Refining a minibinder against acetylxylan esterase

The target is an acetylxylan esterase from Actinomycetes.

Target sequence: MGHHALDRAADGERHRLRVELMQHARPLAVGEQPGQHAPAPHRGRGGSQGGGLALAVAGLRDDLRAAVADVPFLCHFRRASQITDSGPYAEIARWLSGHRFSVETAMETLSYVDGVNFAARATCPAWFSVGLMDKICPSSTVFAAYHRYAGSAEIEVFPYNGHEGGAEYDLPRKIAALGGALRG

Starting binder sequence: MSYEEKLKKMEKQLKKNPELEKEFKKFFEKMKEDEKKDPDFKELFEILFNSYVFPIYKVLLEHLNERR

Computed backbone of the complex, before any changes:
């Protein structure tokens, strides 16, 4: 299926597809992912936080053609806060350690903004990526969102990568897969 | 921009966009309810808002405005 999308994509249609993806889901501009090849942090980058935002947009809108969730952040706050020791997930955990009897209340509130719950509402085709050695967005939290995704979804697993996922190495495959999916 | 300024700006914009307001209303109602019962929740909600809720809102608002 991906090979057919590449074969059928004229240069003009390939360019148009990339522009449409950028217009409808800005995190899809994944060439600026944080990772060993990425320059200084960018607000418009497509991985991590952008991946989680792509799930949110996909769950809250019905007009997307596709979503790309690279090593998505913002998924499964209960699990993430239990198994990470740095970053924003750890800030939640530190608060909970001092407010032990408030855990269920906090998790109920977090559920309204959890990427797993957005994924469960999303209908457009999606492509996920995950690094099995990722210590920022643990793989189990990414798989939770992937398994709950209501539309068709595929996941690329990088067994020996962390938060960099597939980085720029993965972009051509995602464009080809999305082109195929959009043409059907 | 402070947490309070972001929150006020977001609430103002959500009133103009009922589609978006629907998605965030329960979070805000829950947040206010919990903070009333225990003011210590304010610190947690600042973390959640700054790290998660405000970025989601900004992306959705930008996407909606570009469609219009």
């Amino acid at each position: 299926m991906g090979h057919h999308a590449l074969d059928r994509a004229a240069d003009g249609e390939r360019h148009r597809l990339r522009v449409e993806l950028m217009q409808h889901a800005r995190p899809l501009a994944v060439g600026e992912q944080p990772g060993q090849h990425a320059p200084a942090p960018h607000r418009g980058r497509g991985g991590s936080q952008g991946g989680g935002l792509a799930l949110a947009v996909a769950g809250l809108r019905d007009d997307l053609r596709a979503a790309v969730a690279d090593v998505p952040f913002l998924c499964h706050f209960r699990r993430a806060s239990q198994i990470t020791d740095s970053g924003p997930y750890a800030e939640i955990a530190r608060w909970l350690s001092g407010h032990r009897f408030s855990v269920e209340t906090a998790m109920e509130t977090l559920s309204y903004v959890d990427g797993v719950n957005f994924a469960a509402r999303a209908t457009c085709p999606a492509w996920f990526s995950v690094g099995l050695m990722d210590k920022i967005c643990p793989s189990s939290t990414v798989f939770a969102a992937y398994h709950r995704y209501a539309g068709s979804a595929e996941i690329e697993v990088f067994p020996y990568n962390g938060h960099e996922g597939g980085a720029e190495y993965d972009l051509p495959r995602k464009i080809a897969a999305l082109g195929g999916a959009l043409r059907g | 921009m402070s947490y309070e300024e972001k929150l006020k700006k977001m609430e103002k914009q959500l009133k103009k966009n009922p589609e978006l307001e629907k998605e965030f209303k329960k979070f805000f109602e829950k947040m206010k309810e919990d903070e009333k019962k225990d003011p210590d929740f304010k610190e947690l909600f600042e973390i959640l808002f700054n790290s998660y809720v405000f970025p989601i809102y900004k992306v959705l608002l930008e996407h909606l405005n570009e469609r219009r």

All structures and binding effects described here are predicted by computation, and none has been measured.

The first variant, S51Y, ranks better than the starting design. Binder S51, in the third helix, only grazes target Q49. The tyrosine makes a backbone hydrogen bond with Q49, rests against target P88 and donates or accepts a hydrogen bond at target E91. A large ring with a polar tip probably suits this mixed surface, which serine is too short to reach. S51Y becomes part of the parent sequence, the best design so far, on which each new variant is built.

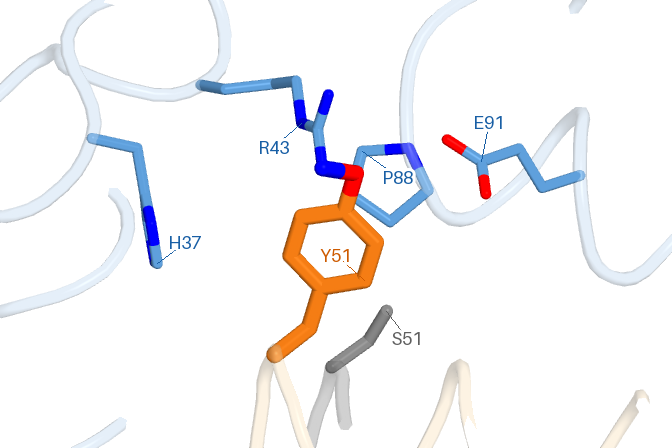
S51Y is shown with the old side chain in gray, the new one in orange, and target H37, R43, P88 and E91 in blue. Each close-up shows one of several predicted models, with close polar atoms joined by dashes; only those that persist from model to model count as bonds in the text.

E23Q+Y52F ranks about level with the parent sequence and is not kept. Binder Q23 still touches target L60 but, being neutral, loses the salt bridge to target R121. Binder F52 meets target L74, F77 and V113 just as the tyrosine does. Neither the charge nor the hydroxyl appears essential, although opposing effects could cancel.

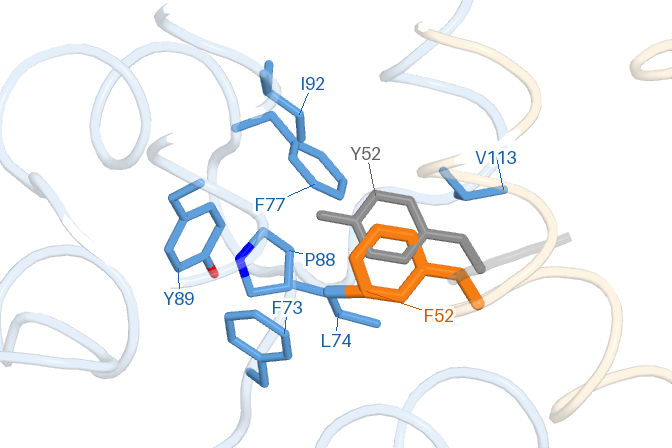
Y52F is shown among target residues including F73, L74, F77 and V113.

K30V+D40N is predicted to be severely damaging and is discarded. In the parent sequence, binder K30 forms a salt bridge with target E108, hydrogen bonds to T109 and lies against Y112, while binder D40 hydrogen bonds with target W95 and H99. The variant cannot be placed reliably on the target, so its contacts are unknown. Valine lacks both the reach and the charge of lysine, which makes it a plausible cause, but D40N may contribute.

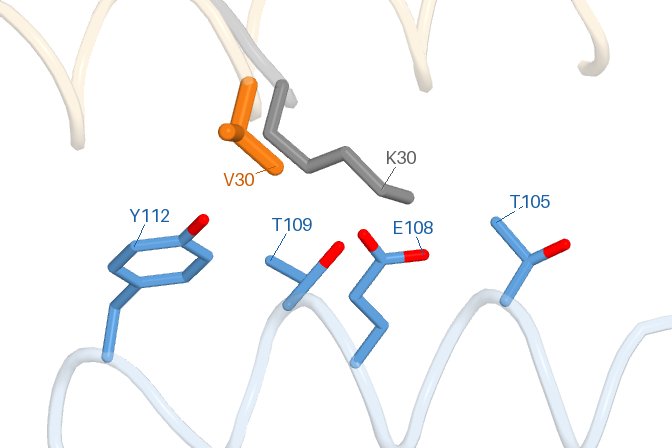
K30V is shown beside target T105, E108, T109 and Y112.

Y51T+Y52V is predicted to be tolerated, without a gain, so the parent sequence stands. In a shifted pose, binder T51 keeps the backbone hydrogen bond with target Q49 and trades P88 and E91 for F73. Binder V52 retains target L74 and V113 but no longer reaches F77. A loss at one position may be masking a benefit at the other.

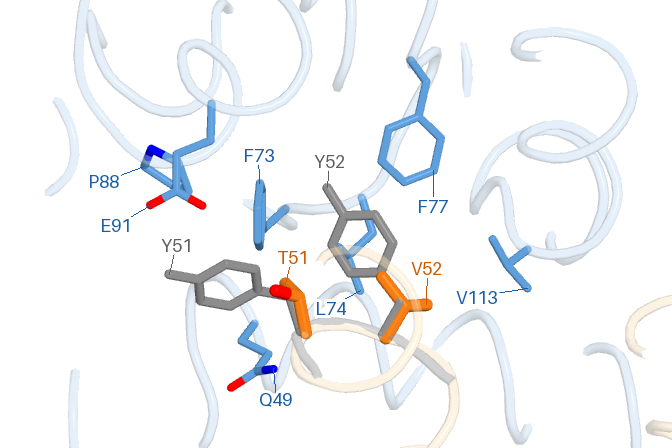
Y51T+Y52V is shown with target Q49, F73, L74, F77, P88, E91 and V113.

With D40S+I56F, the modelled interface improves, and both mutations are carried forward. Binder S40 preserves the aspartate's contacts with target W95 and H99, while binder F56 stays on target L53 and leaves A56. The binder moves, bringing its L64 against target R61 and separating its Y52, P55 and V59 from target F77, L53 and V57, respectively. These contacts do not readily explain the gain, and neither mutation can be credited alone.

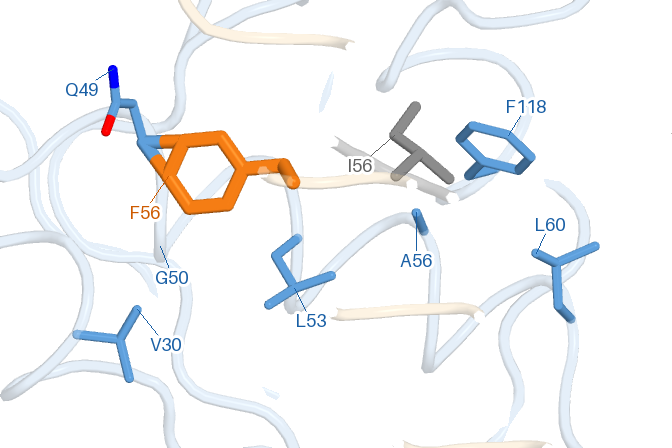
I56F is shown near target residues including L53, A56, L60 and F118.

I47K+Y51E is a far poorer predicted binder and is rejected. Binder K47 lies against target E91, as the isoleucine does. Binder E51 makes a backbone hydrogen bond with target Q49, but gives up the tyrosine's packing on P88 and E91 and its hydrogen bond to E91. As the pose shifts, binder L48 also moves from target L110 to I92. Repulsion between the new glutamate and target E91, added to the loss of the ring, is a likely explanation, though I47K is not tested separately.

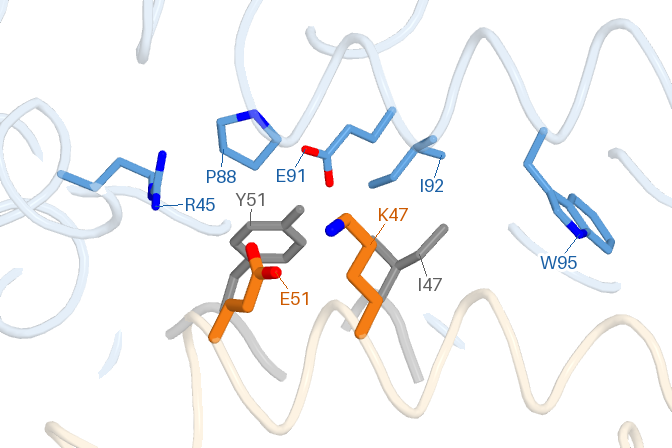
I47K+Y51E is shown with target R45, P88, E91, I92 and W95.

Y52A is expected to help and joins the parent sequence. Binder Y52 contacts target F73 and P88 in the preceding pose, whereas the alanine sits against L74 and V113. The helix resettles so that binder Y51, P55 and F56 gain target F73, L53 and F118, respectively. In exchange, binder E23, K26 and L64 lose their respective contacts with target R121, Y112 and R61. A small side chain here seems to let its neighbours fit the hydrophobic surface more closely.

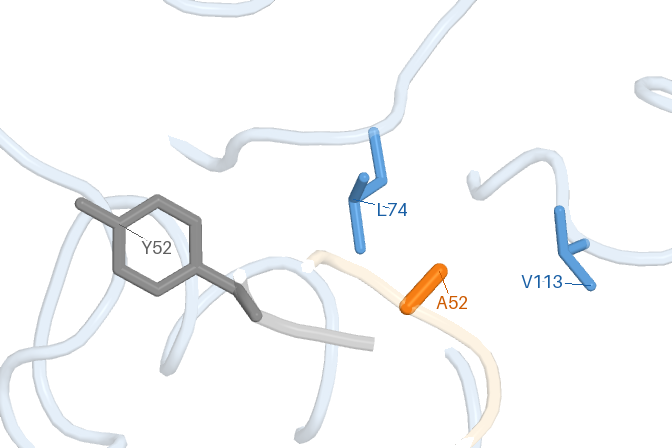
Y52A is shown beside target L74 and V113, with the old binder laid onto the new pose.

E43K+F56I ranks better, and both mutations are retained, returning position 56 to its starting residue. Binder K43 leans on target W95 as the glutamate does. Binder I56 keeps target L53, A56, V113 and F118 but loses L74. The shifted pose also separates binder F27 from target V113 and binder L44 from target I92. The contacts offer no clear reason for the improvement, and because both exchanges at position 56 come with another mutation, they do not establish whether isoleucine or phenylalanine is preferred.

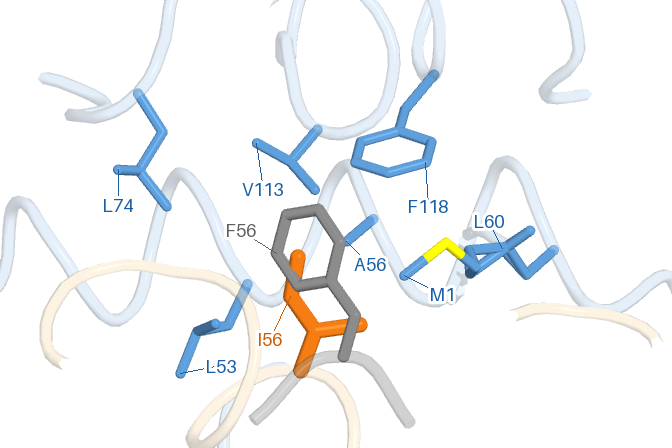
F56I is shown among target residues including L53, A56, L74, V113 and F118.

S40D+H63Y leaves the ranking essentially unchanged and is set aside. Binder D40 keeps the backbone hydrogen bond with target W95 and adds packing and a hydrogen bond at H99. Binder Y63, like the histidine, rests on target R61 and hydrogen bonds to target D63. Both positions apparently accept alternative hydrogen-bonding side chains, and the added contacts bring no net predicted benefit.

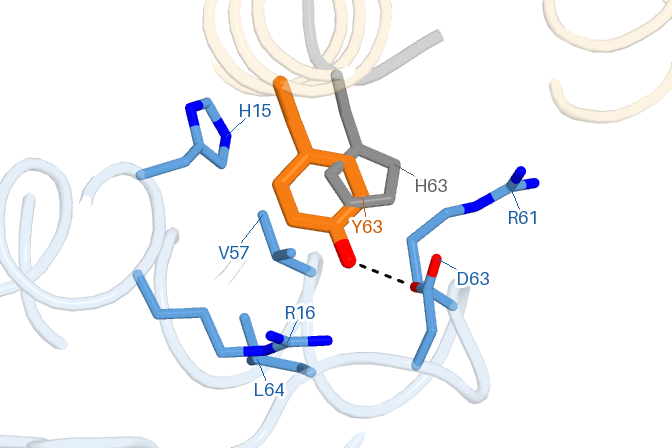
H63Y is shown near target residues including V57, R61, D63 and L64.

K6N is predicted to be neutral and is not adopted. Binder K6, in the first helix, makes only glancing contact with target E32, and the asparagine has no persistent partner. The pose shifts, but there seems to be little interaction here to lose.

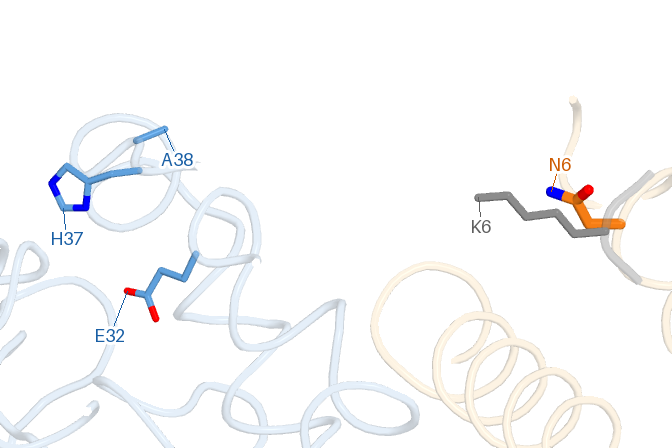
K6N is shown with target E32, H37 and A38.

E62N ranks much like the parent sequence, which stays in place. Neither residue at binder position 62 engages the target consistently. With a change of pose, binder L44 gains target I92, while binder I56, L60 and R67 lose packing against target L53, V57 and D63, respectively, to no evident overall effect.

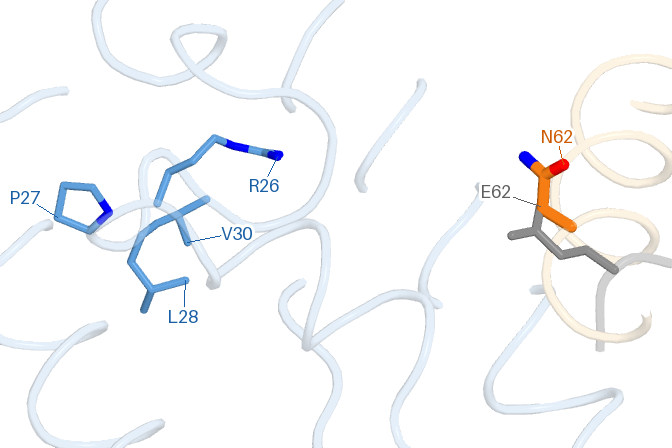
E62N is shown with target R26, P27, L28 and V30.

F27L is predicted to be advantageous and is carried forward. Binder F27, in the second helix, lies against target T109 and Y112. Leucine keeps only the Y112 contact, and the pose adjusts so that binder L44 reaches target I92. A smaller side chain that is still hydrophobic may let the helices seat more comfortably. The I92 contact is unlikely to be the whole reason, since it also appears in variants that bring no gain.

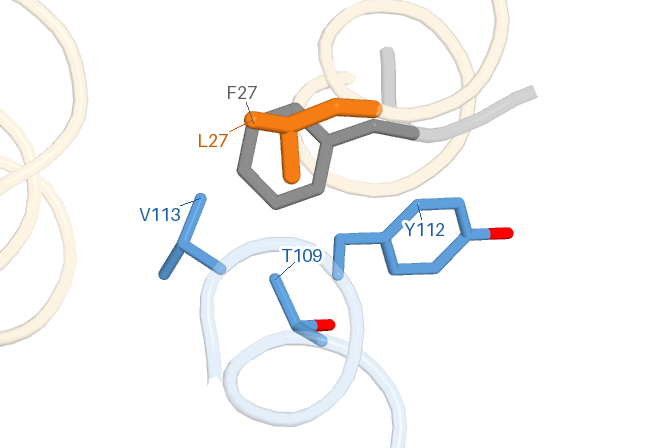
F27L is shown beside target T109, Y112 and V113.

N65E is expected neither to help nor to hurt, and it is left out. Binder position 65, near the end of the third helix, has no lasting contact with the target before or after the mutation. Although the pose moves, the added charge presumably finds nothing to attract or repel.

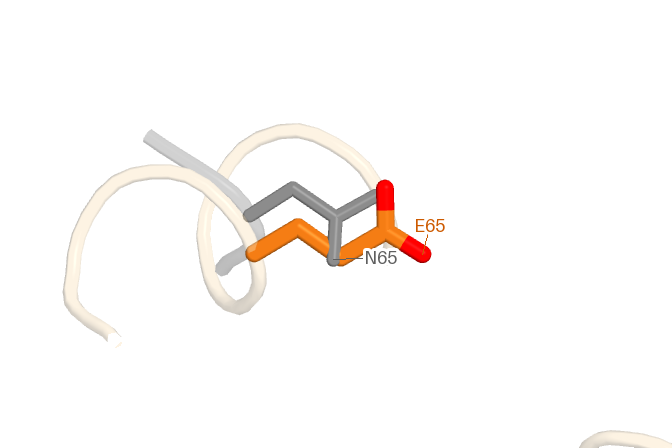
N65E is shown with no target residue close enough to be drawn.

P55Y yields a comparable predicted binder, so the proline remains. Binder P55 touches target Q49 and L53. The tyrosine touches only L53, and in the altered pose binder I56 loses its own contact with that residue. Replacing a proline often benefits a helix, but any such benefit here may be offset by the lost packing.

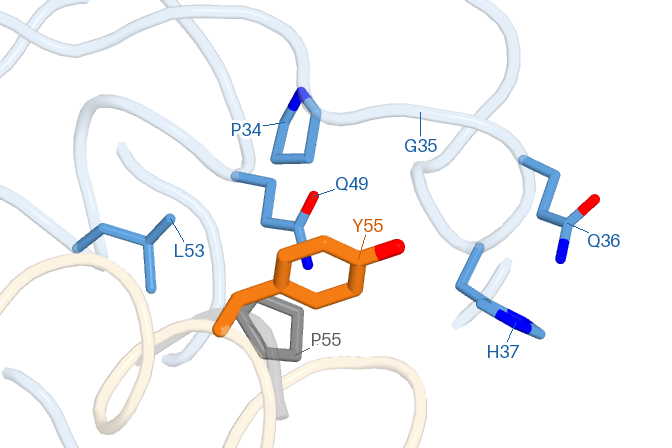
P55Y is shown near target residues including H37, Q49 and L53.

With L27E, the modelled interface deteriorates, and leucine is kept. The glutamate still lies against target Y112, but the binder shifts and its K30 loses hydrogen bonds to the target T105 backbone and to T109, along with its packing on T109. New contacts of binder M31 with target T109 and binder H63 with target D63 do not make up the difference. A charge at this packing position probably disturbs the nearby interactions of the lysine.

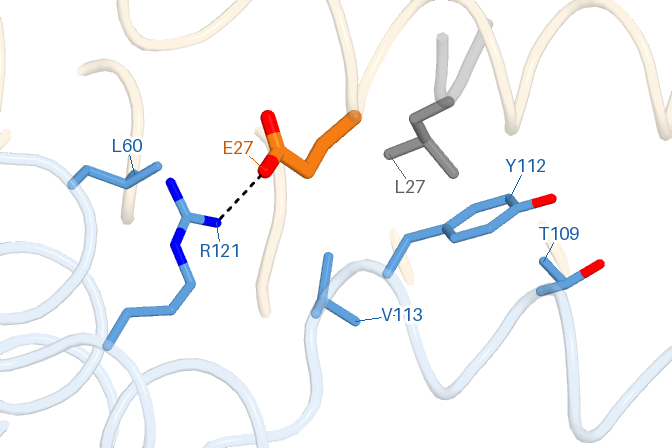
L27E is shown with target L60, T109, Y112, V113 and R121.

A52M ranks worse and is dropped. Methionine keeps the alanine's contacts with target L74 and V113 and extends to F77. However, the pose changes, breaking the hydrogen bonds from binder K30 to the target T105 backbone and from binder D38 to target S102. Together with Y52A, this suggests that bulk at position 52 gains local contact at the expense of the wider fit.

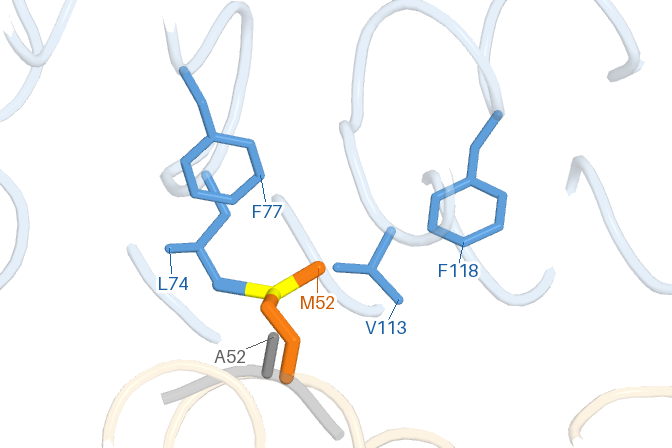
A52M is shown beside target L74, F77, V113 and F118.

E66D is predicted to make little difference and is not retained. Neither acidic residue holds a stable contact with the target. The shifted binder loses the salt bridge between its R67 and target D63, which suggests that this peripheral pairing is dispensable.

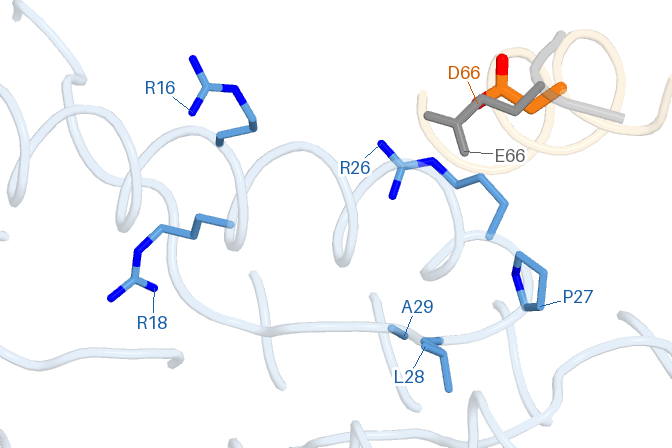
E66D is shown near target residues including R16, R18 and R26.

The best design overall is the variant produced by F27L. It differs from the start by F27L+D40S+E43K+S51Y+Y52A, ranks far better, and has a confidently predicted interface.

Final binder sequence: MSYEEKLKKMEKQLKKNPELEKEFKKLFEKMKEDEKKDPSFKKLFEILFNYAVFPIYKVLLEHLNERR

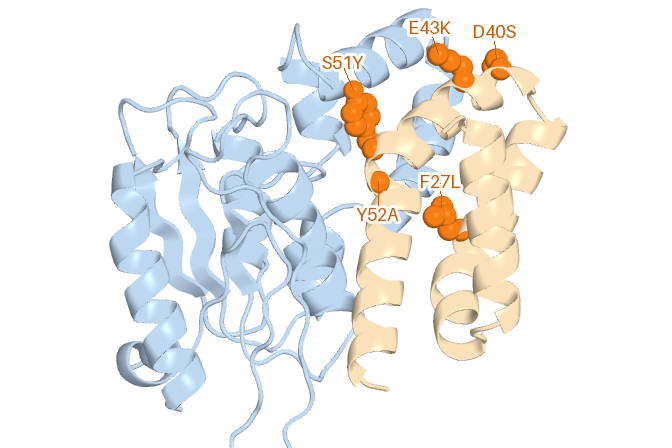
The whole final complex is shown with the target in pale blue, the binder in pale orange and the side chains that differ from the start as orange spheres.

Against this target, the predictions favor a helix with a long hydrophobic face and polar contacts toward its ends. Binder F41 and L44 cover the region of target W95 and A106, binder L48 meets target L110 and V113, and binder I56, V59 and L60 cover the patch around target L53, A56 and V57. In the middle, the clearest preferences are for a tyrosine at binder position 51, which packs against target F73 and P88 and hydrogen bonds to E91, and a small alanine at position 52, facing target L74 and V113.

On the second helix, the predictions favor a moderately sized hydrophobic residue, leucine, at binder position 27 against target Y112. They also support keeping binder K30, whose length and charge suit target E108 and T109, although that evidence includes a paired mutation. Binder positions 40, 43 and 56 do well as serine, lysine and isoleucine, but their separate contributions are unresolved, and the substitutions tried at 6, 62, 65 and 66 matter little. The changes to avoid are a negative charge at binder position 27, a bulky side chain at 52 and, with less certainty about the individual mutations, an acidic residue at 51 or a short nonpolar one at 30.